# Designing a minibinder against a Bacteroidota DUF1795 protein

The target was a DUF1795 domain-containing protein from Bacteroidota: MKNTLLLFLLSVLVSPAWSQNDSTAYLATDMRFDSLESTNRYIHPSGLSLRYPPVWTRDMRVSNNELVVYLRKNDPGDPYKFRELLTVTAETVADTNATLQQLTDLYTTMTEKTWEQYDIFFEVLAVHQLAVNGIPVVVVRARLPKLSQEKLIFIFARKQEVFTMEYTASDITFLRFTNDIWKVANSMAFLER

The starting design was an 81-residue minibinder: PPYEIKLVKVEVRPHYDPERGEVTLELEATLLIDGELRRFSDRNTFPASRDPEERRRQILSELERQTRRVFYKVAAFLASS

Here is the predicted structure of the unmutated complex.
Amino acid sequence: MKNTLLLFLLSVLVSPAWSQNDSTAYLATDMRFDSLESTNRYIHPSGLSLRYPPVWTRDMRVSNNELVVYLRKNDPGDPYKFRELLTVTAETVADTNATLQQLTDLYTTMTEKTWEQYDIFFEVLAVHQLAVNGIPVVVVRARLPKLSQEKLIFIFARKQEVFTMEYTASDITFLRFTNDIWKVANSMAFLER
Amino acid sequence: PPYEIKLVKVEVRPHYDPERGEVTLELEATLLIDGELRRFSDRNTFPASRDPEERRRQILSELERQTRRVFYKVAAFLASS
């Protein structure tokens, strides 16, 4: 008992200096909507349910099999002509033999090779394995420097579905919306199908 | 259990038809899965701008969607034994 307490105190004292303004500021994993009544709801046919701010504009031209939401209004005067975007897609797969990390590596490598065809570098900056509401999720931070874009990509699976939730912003606005992206992720629920 | 999965190559084949104002875009991924080569592809035709710069942006946007569709085709294949 005494040696255990000493080891704990030394662990606390030698803990690395942590700053929430560090390279992981985009991991706002504790952000939640204050009230779900003031949110819009998306329900994927698989039963995935997500909430998002009502000021975001959903593209209703796409089928219910995909969520496409623009995080701010179109501004024709914007010299960059880019609107921050959240997409959610999914596919029914049987109980897959691939691990979530294998699926993530596949997705990021395919993406990298696709952009290579246009001399656009897709750079993976970090990969995080964590849980959202008890569901294992791989979160990827990536960027495309030539396009001045940054991405936060969530890959997860439930039962017989694989899901990809992808946030894309400019490198200037990326951190502006990550708190809200985590509110969306933390609103995740699975309805019975 | 996990299997050996390697992405061997990705090919992107755009074709612009100016008379129809359309692009046909094909993305093909070749993978080595447990020692065997497998191909997965997506092909889509969509209205495209006459302006080459806007058309390029449209192609890049569609490629993001195609990459996800091909990724899901691979994921579905891996689910079969």
């Amino acid at each position: 008992m005494k040696n255990t307490l000493l080891l704990f105190l030394l662990s606390v004292l030698v803990s690395p200096a942590w700053s929430q303004n560090d390279s992981t500021a985009y991991l706002a994993t504790d952000m939640r909507f204050d009230s779900l009544e003031s949110t819009n709801r998306y329900i994927h046919p698989s039963g995935l349910s997500l909430r998002y701010p009502p000021v975001w504009t959903r593209d209703m031209r796409v089928s219910n099999n995909e969520l496409v939401v623009y995080l701010r209004k179109n501004d024709p005067g914007d010299p960059y002509k880019f609107r921050e975007l959240l997409t959610v897609t999914a596919e029914t797969v049987a109980d897959t033999n691939a691990t979530l990390q294998q699926l993530t590596d596949l997705y990021t490598t395919m993406t990298e090779k696709t952009w290579e065809q246009y001399d656009i570098f897709f750079e993976v900056l970090a990969v995080h394995q964590l849980a959202v509401n008890g569901i294992p999720v791989v979160v990827v931070r990536a960027r495309l420097p030539k396009l001045s874009q940054e991405k936060l990509i969530f890959i997860f699976a439930r039962k017989q579905e694989v899901f990809t939730m992808e946030y894309t912003a400019s490198d200037i606005t990326f951190l502006r919306f990550t708190n809200d992206i985590w509110k969306v992720a933390n609103s995740m629920a699975f309805l019975e199908r | 259990p996990p299997y050996e999965i390697k992405l061997v190559k990705v090919e992107v084949r755009p074709h612009y038809d100016p008379e129809r104002g359309e692009v046909t875009l094909e993305l093909e991924a070749t993978l080595l899965i447990d020692g065997e080569l497998r191909r997965f592809s997506d092909r889509n035709t969509f209205p495209a701008s006459r302006d080459p710069e806007e058309r390029r942006r449209q192609i890049l946007s569609e490629l993001e969607r195609q990459t996800r569709r091909v990724f899901y085709k691979v994921a579905a294949f891996l689910a079969s034994s």

The site comprised a helical stretch of the target, from Gln102 to Tyr118, and neighbouring strands and loops that included Thr89, Glu91, Lys151 and Glu166. The binder met it with a long helix and adjacent strands. Below, residues numbered up to 81 are the binder's, and higher numbers are the target's.

All structures and outcomes were computed, with a model's assessment of the interface standing in for experiment. Each trial was compared with the template, the best design so far, and substitutions were carried forward only where stated.

## The binder's helix and first strand

Trial 1 put phenylalanine in place of Tyr72, which lay against Thr89, Ala90, Glu91 and Val162 and hydrogen-bonded to Thr89, Ala90 and Thr164. Predicted binding was essentially unchanged. Phenylalanine kept the packing without the hydrogen bonds, suggesting that the ring mattered more than its hydroxyl.

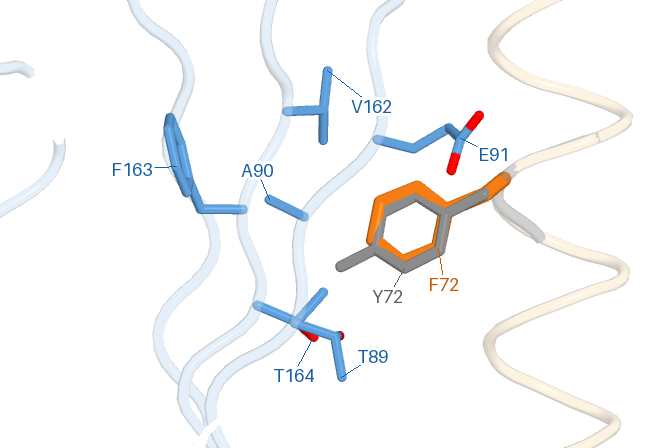
Phenylalanine (new, orange) in place of Tyr72 (old, gray), with target residues in blue, including Thr89, Glu91 and Thr164. In every panel, a dashed line is a polar contact in that particular model; the text goes by what most predictions agree on, which may be fewer bonds.

Trial 2 put asparagine in place of Thr67, which touched Met110 and Thr111 and hydrogen-bonded to Thr114. The modelled interaction got stronger, and this design became the template. Asn67 hydrogen-bonded to both Thr111 and Thr114, so its amide probably suited these hydroxyls on the target helix.

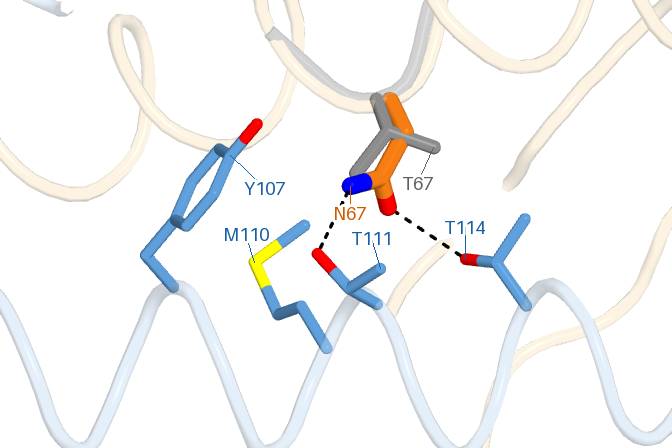
Asparagine in place of Thr67, with target Met110, Thr111 and Thr114.

Trial 3 combined phenylalanine in place of Tyr3, asparagine in place of Val10, valine in place of Ile59 and glutamate in place of Arg68. Tyr3 and Ile59 had only grazed the target. Val10 rested on Lys113 and Thr114, while Arg68 lay against Tyr107 and formed a salt bridge with Glu166.

Predicted binding was much weaker. Asn10 and Glu68 made new hydrogen bonds, but the salt bridge was gone. Placing a negative charge near Glu166 was a plausible cause, though the trial did not isolate it.

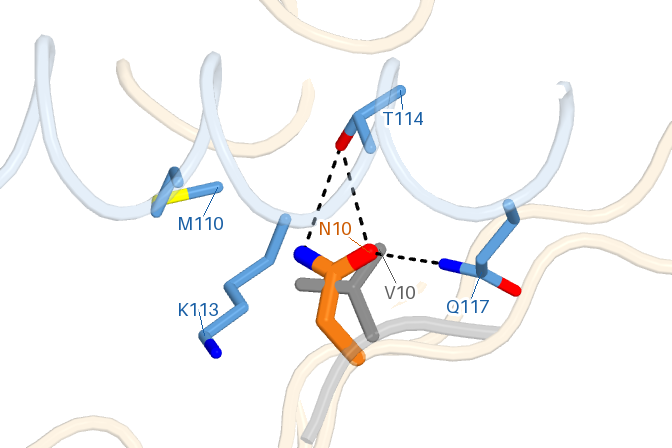
Asparagine in place of Val10, with target Lys113, Thr114 and Gln117.

Trial 4 brought methionine in place of Pro1, arginine in place of Tyr3, isoleucine in place of Val10 and phenylalanine in place of Leu60. Pro1 and Tyr3 made only glancing contact, Val10 sat on Lys113 and Thr114, and Leu60 nestled against Trp115, Tyr118 and Ile120.

The modelled interface improved, and all four substitutions entered the template. Met1 and Arg3 hardly engaged the target, Ile10 kept valine's contacts, and Phe60 reached Leu147 as well. Fuller packing of that hydrophobic patch may have helped, but the gain belonged to the set.

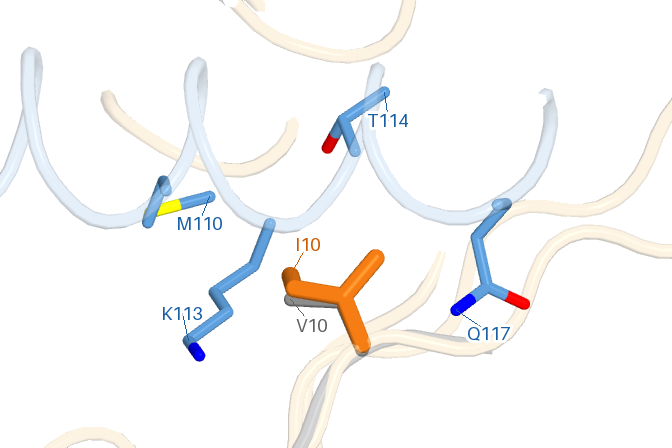
Isoleucine in place of Val10, with target Lys113, Thr114 and Gln117.

## The binder's strands near target Tyr118

Trial 5 put methionine in place of Leu25, which just brushed Tyr118. The design scored level with the template. Methionine was equally distant, so the position seemed peripheral.

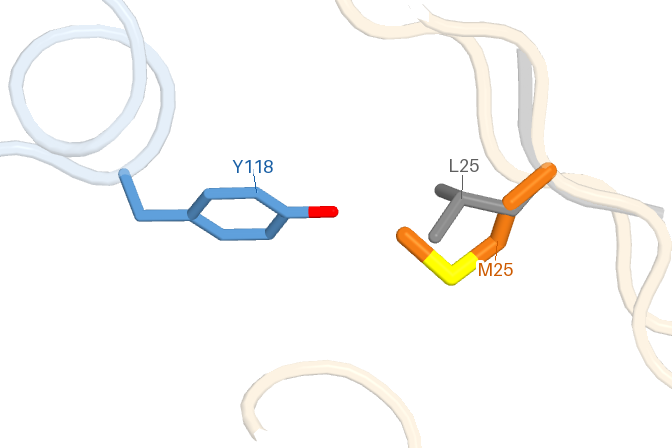
Methionine in place of Leu25, with target Tyr118.

Trial 6 tested isoleucine in place of Val12, which leaned on Gln117 and Tyr118. Predicted binding stayed about the same. Ile12 also reached Thr114, but Leu27 lost contact with that residue, perhaps making this an even trade.

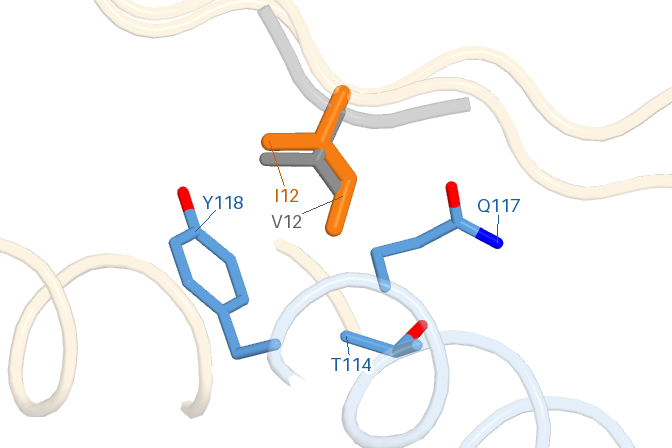
Isoleucine in place of Val12, with target Thr114, Gln117 and Tyr118.

## Along the binder's helix

Trial 7 put tyrosine in place of Phe60, leucine in place of Glu64, valine in place of Tyr72 and arginine in place of Ala79. Phe60 occupied the Trp115 patch, and Glu64 touched Trp115 and paired with Lys151. Tyr72 covered Thr89 through Glu91 and Val162, and Ala79 met Val93, Ala94 and Thr96.

The design scored far below the template. Tyr60 kept its packing and Arg79 added backbone hydrogen bonds, but Leu64 lost the salt bridge, and Val72 lost its hydrogen bonds and contact with Ala90 and Val162. The missing charge pair and ring were both plausible causes.

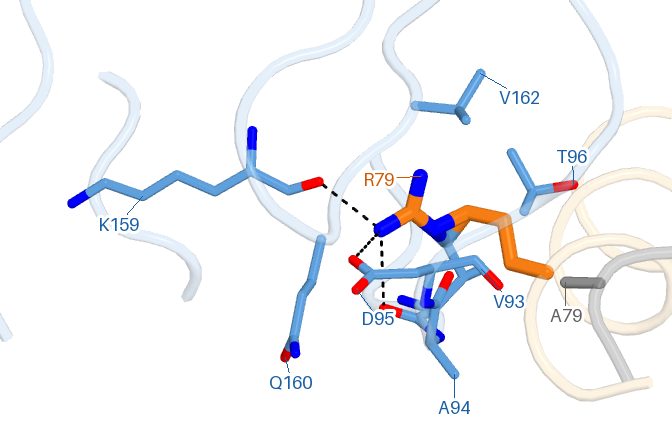
Arginine in place of Ala79, with target Val93, Ala94, Lys159 and Gln160.

Trial 8 placed histidine in place of Phe71, which sat among Leu103, Leu106, Tyr107 and Met110. Predicted binding was reduced. Histidine touched the same residues and hydrogen-bonded to the backbone of Leu103. Burying a polar ring in this hydrophobic pocket probably cost more than the bond repaid.

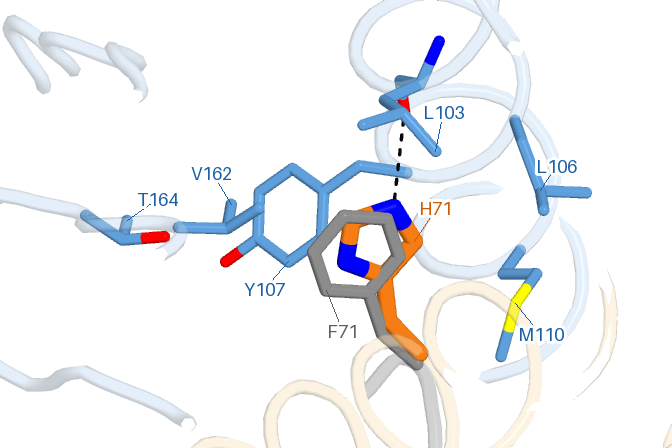
Histidine in place of Phe71, with target Leu103, Leu106, Tyr107 and Met110.

## The end of the binder's first strand

Trial 9 put tyrosine in place of Pro14, which skimmed Tyr118. The modelled interaction held steady. Despite its size, tyrosine made no closer contact.

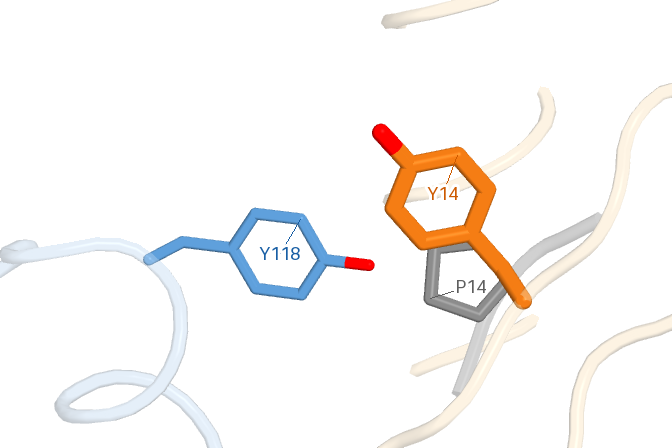
Tyrosine in place of Pro14, with target Tyr118.

Trial 10 tried aspartate in place of the same lightly touching Pro14. Predicted binding was unchanged. Asp14 packed against Tyr118 and hydrogen-bonded to it, but at the rim of an interface, competition from water can leave such a bond worth little.

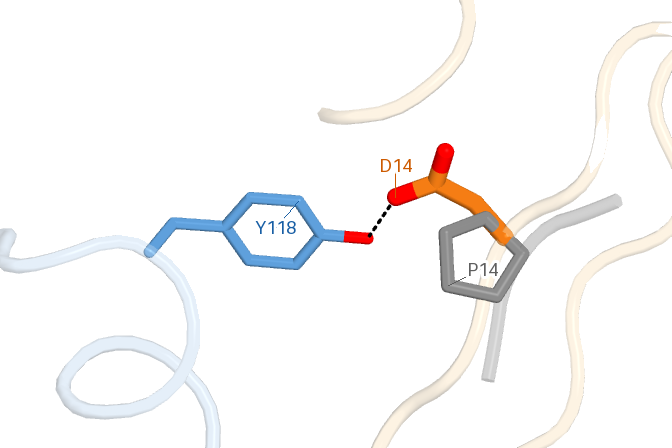
Aspartate in place of Pro14, with target Tyr118.

## Contacts with the target's helix, strands and loop

Trial 11 combined glutamine in place of Arg56, glycine in place of Asn67, arginine in place of Ala76 and glycine in place of Ala79. Arg56 had no stable contact in the template, and Asn67 bonded to Thr111 and Thr114. Ala76 grazed Thr92 and Val93, while Ala79 rested on the Val93 loop.

The design scored about the same as the template. Both glycines largely lost contact, whereas Arg76 formed a salt bridge with Glu91. That gain may have offset the loss of Asn67's hydrogen bonds, though the effects could not be separated.

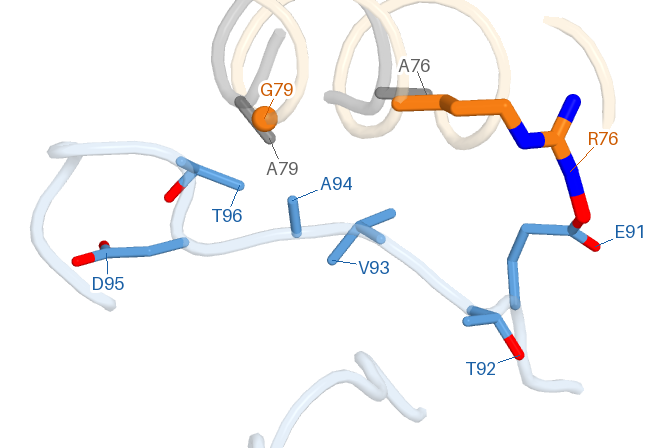
Glycine in place of Ala79 and arginine in place of Ala76, with target Glu91, Val93 and Ala94.

Trial 12 put methionine in place of Ile10, which touched Lys113 and Thr114 and bonded through its backbone to Gln117. Predicted binding hardly moved. Methionine preserved these contacts and reached Met110, while Leu27 lost Thr114. The position apparently accepted different nonpolar shapes.

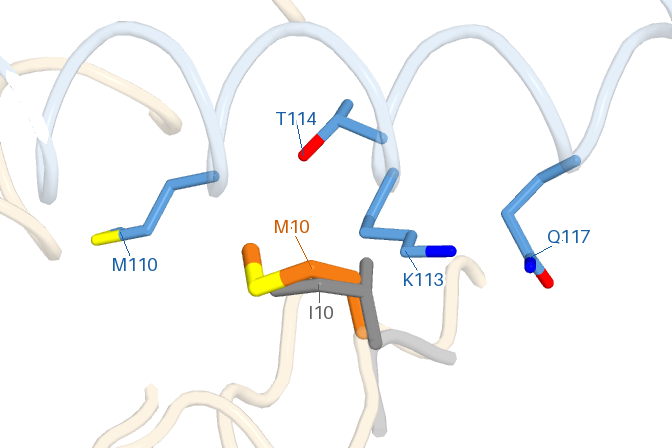
Methionine in place of Ile10, with target Met110, Lys113, Thr114 and Gln117.

Trial 13 put alanine in place of Arg68, the partner of Tyr107 and Glu166. The modelled interface deteriorated sharply. Alanine made no lasting contact with the target. This lone substitution pointed to arginine's reach and positive charge as major contributors, consistent with trial 3.

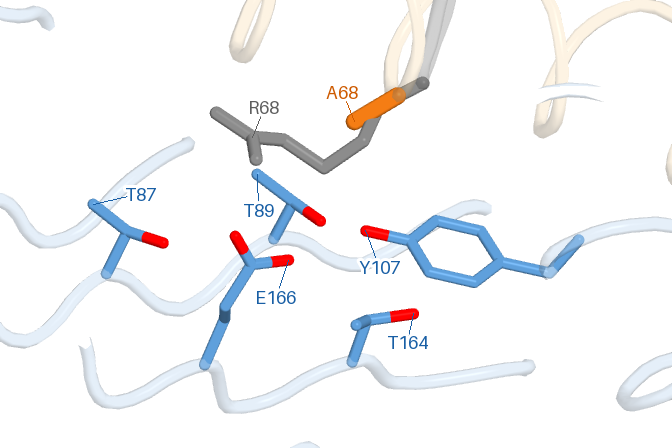
Alanine in place of Arg68, with target Tyr107 and Glu166.

Trial 14 tested glycine alone in place of Ala79, which touched Val93, Ala94 and Thr96. Predicted binding was about the same. Glycine only skirted the loop, so alanine's methyl group probably contributed little.

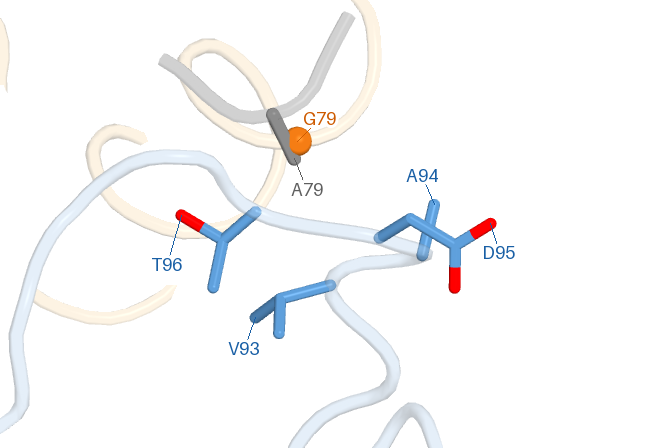
Glycine in place of Ala79, with target Val93, Ala94 and Thr96.

Trial 15 brought phenylalanine in place of Leu25, valine in place of Ile59, lysine in place of Leu63 and glutamate in place of Ala76. Leu63 packed against Thr114 and Tyr118, while the others made slight contact at most.

The modelled interaction got much weaker. Lys63 lay against Thr114, Trp115 and Tyr118, Phe60 lost Tyr118 and Ile120, and Ile10 lost its backbone bond to Gln117. Glu76 sat near the like-charged Glu91. A charge in the aromatic patch, repulsion from Glu91, or both could have been responsible.

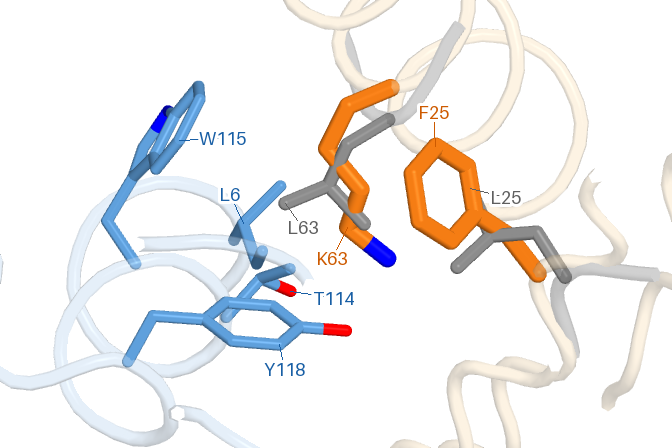
Lysine in place of Leu63 and phenylalanine in place of Leu25, with target Thr114, Trp115 and Tyr118.

## The binder's strands and helix

Trial 16 put glutamate in place of Leu32, which had no regular contact with the target. The design scored on a par with the template. Glutamate also stayed clear, which probably explained the tolerance.

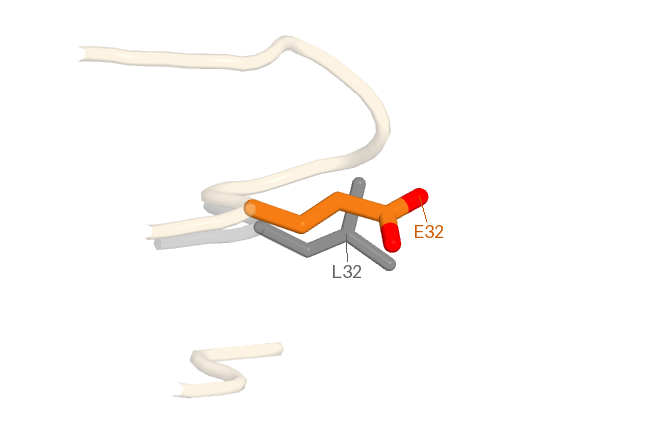
Glutamate in place of Leu32, with no target residue near enough to draw.

Trial 17 put aspartate in place of Glu11, which grazed Gln117. Predicted binding was unchanged. The shorter side chain kept both the charge and the marginal contact.

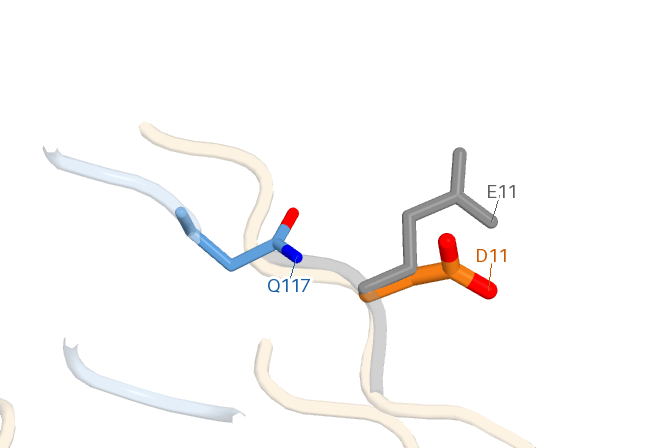
Aspartate in place of Glu11, with target Gln117.

Trial 18 combined glutamine in place of Ile10, glutamate in place of Phe60, methionine in place of Ala75 and phenylalanine in place of Ala79. Ile10 lay on Lys113 and Thr114, and Phe60 filled the Trp115 patch. Ala75 brushed Val93 and Leu103, and Ala79 met the Val93 loop.

Predicted binding was far weaker. Gln10 added hydrogen bonds, but Glu60 retained only Trp115. Met75 and Phe79 both packed against Val93 and Leu103, while Phe71, Tyr72 and Val74 lost contacts. A charge in the hydrophobic patch and crowding near the helix end were likely contributors, neither tested alone.

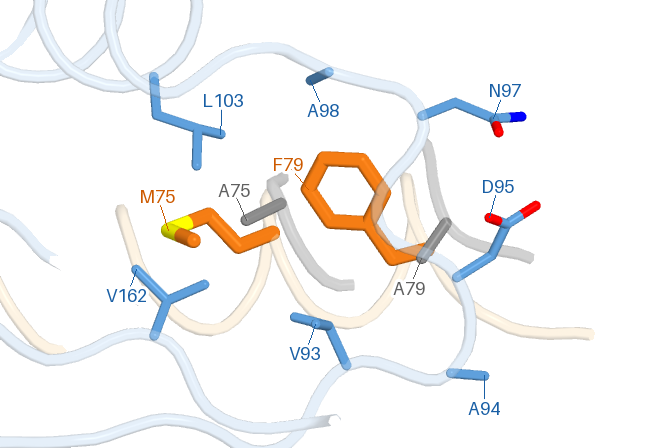
Phenylalanine in place of Ala79 and methionine in place of Ala75, with target Val93, Ala94 and Leu103.

## What the target wants from a binder

The best design came from trial 4 and carried Met1, Arg3, Ile10, Phe60 and Asn67. It scored above the starting design, with a confidently predicted interface.

Its sequence was: MPREIKLVKIEVRPHYDPERGEVTLELEATLLIDGELRRFSDRNTFPASRDPEERRRQIFSELERQNRRVFYKVAAFLASS

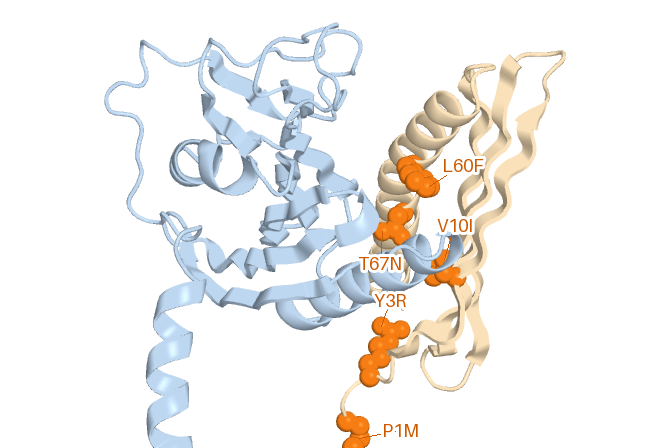
The final complex, with the target pale blue, the binder pale orange and side chains that differ from the start as orange spheres.

The predictions favored an interface carried mainly by the binder's helix. Single substitutions supported arginine at 68 beside Glu166, a nonpolar ring at 71 in the pocket of Leu103, Leu106, Tyr107 and Met110, and asparagine at 67 facing Thr111 and Thr114. At 72, tyrosine and phenylalanine served about equally.

Less directly, combined substitutions favored hydrophobic side chains at 60 and 63 near Trp115 and Tyr118, glutamate at 64 beside Lys151, and a nonpolar residue at 10. Binder positions 11, 12, 14, 25 and 32 tolerated the single substitutions tried.

The predictions argued most clearly against removing Arg68 or making position 71 polar, and more tentatively against charges at 60 or 63, an acid facing Glu91, or bulk at 75 and 79. Extra hydrogen bonds did not make up for losses at the hydrophobic patches or the salt bridge to Glu166.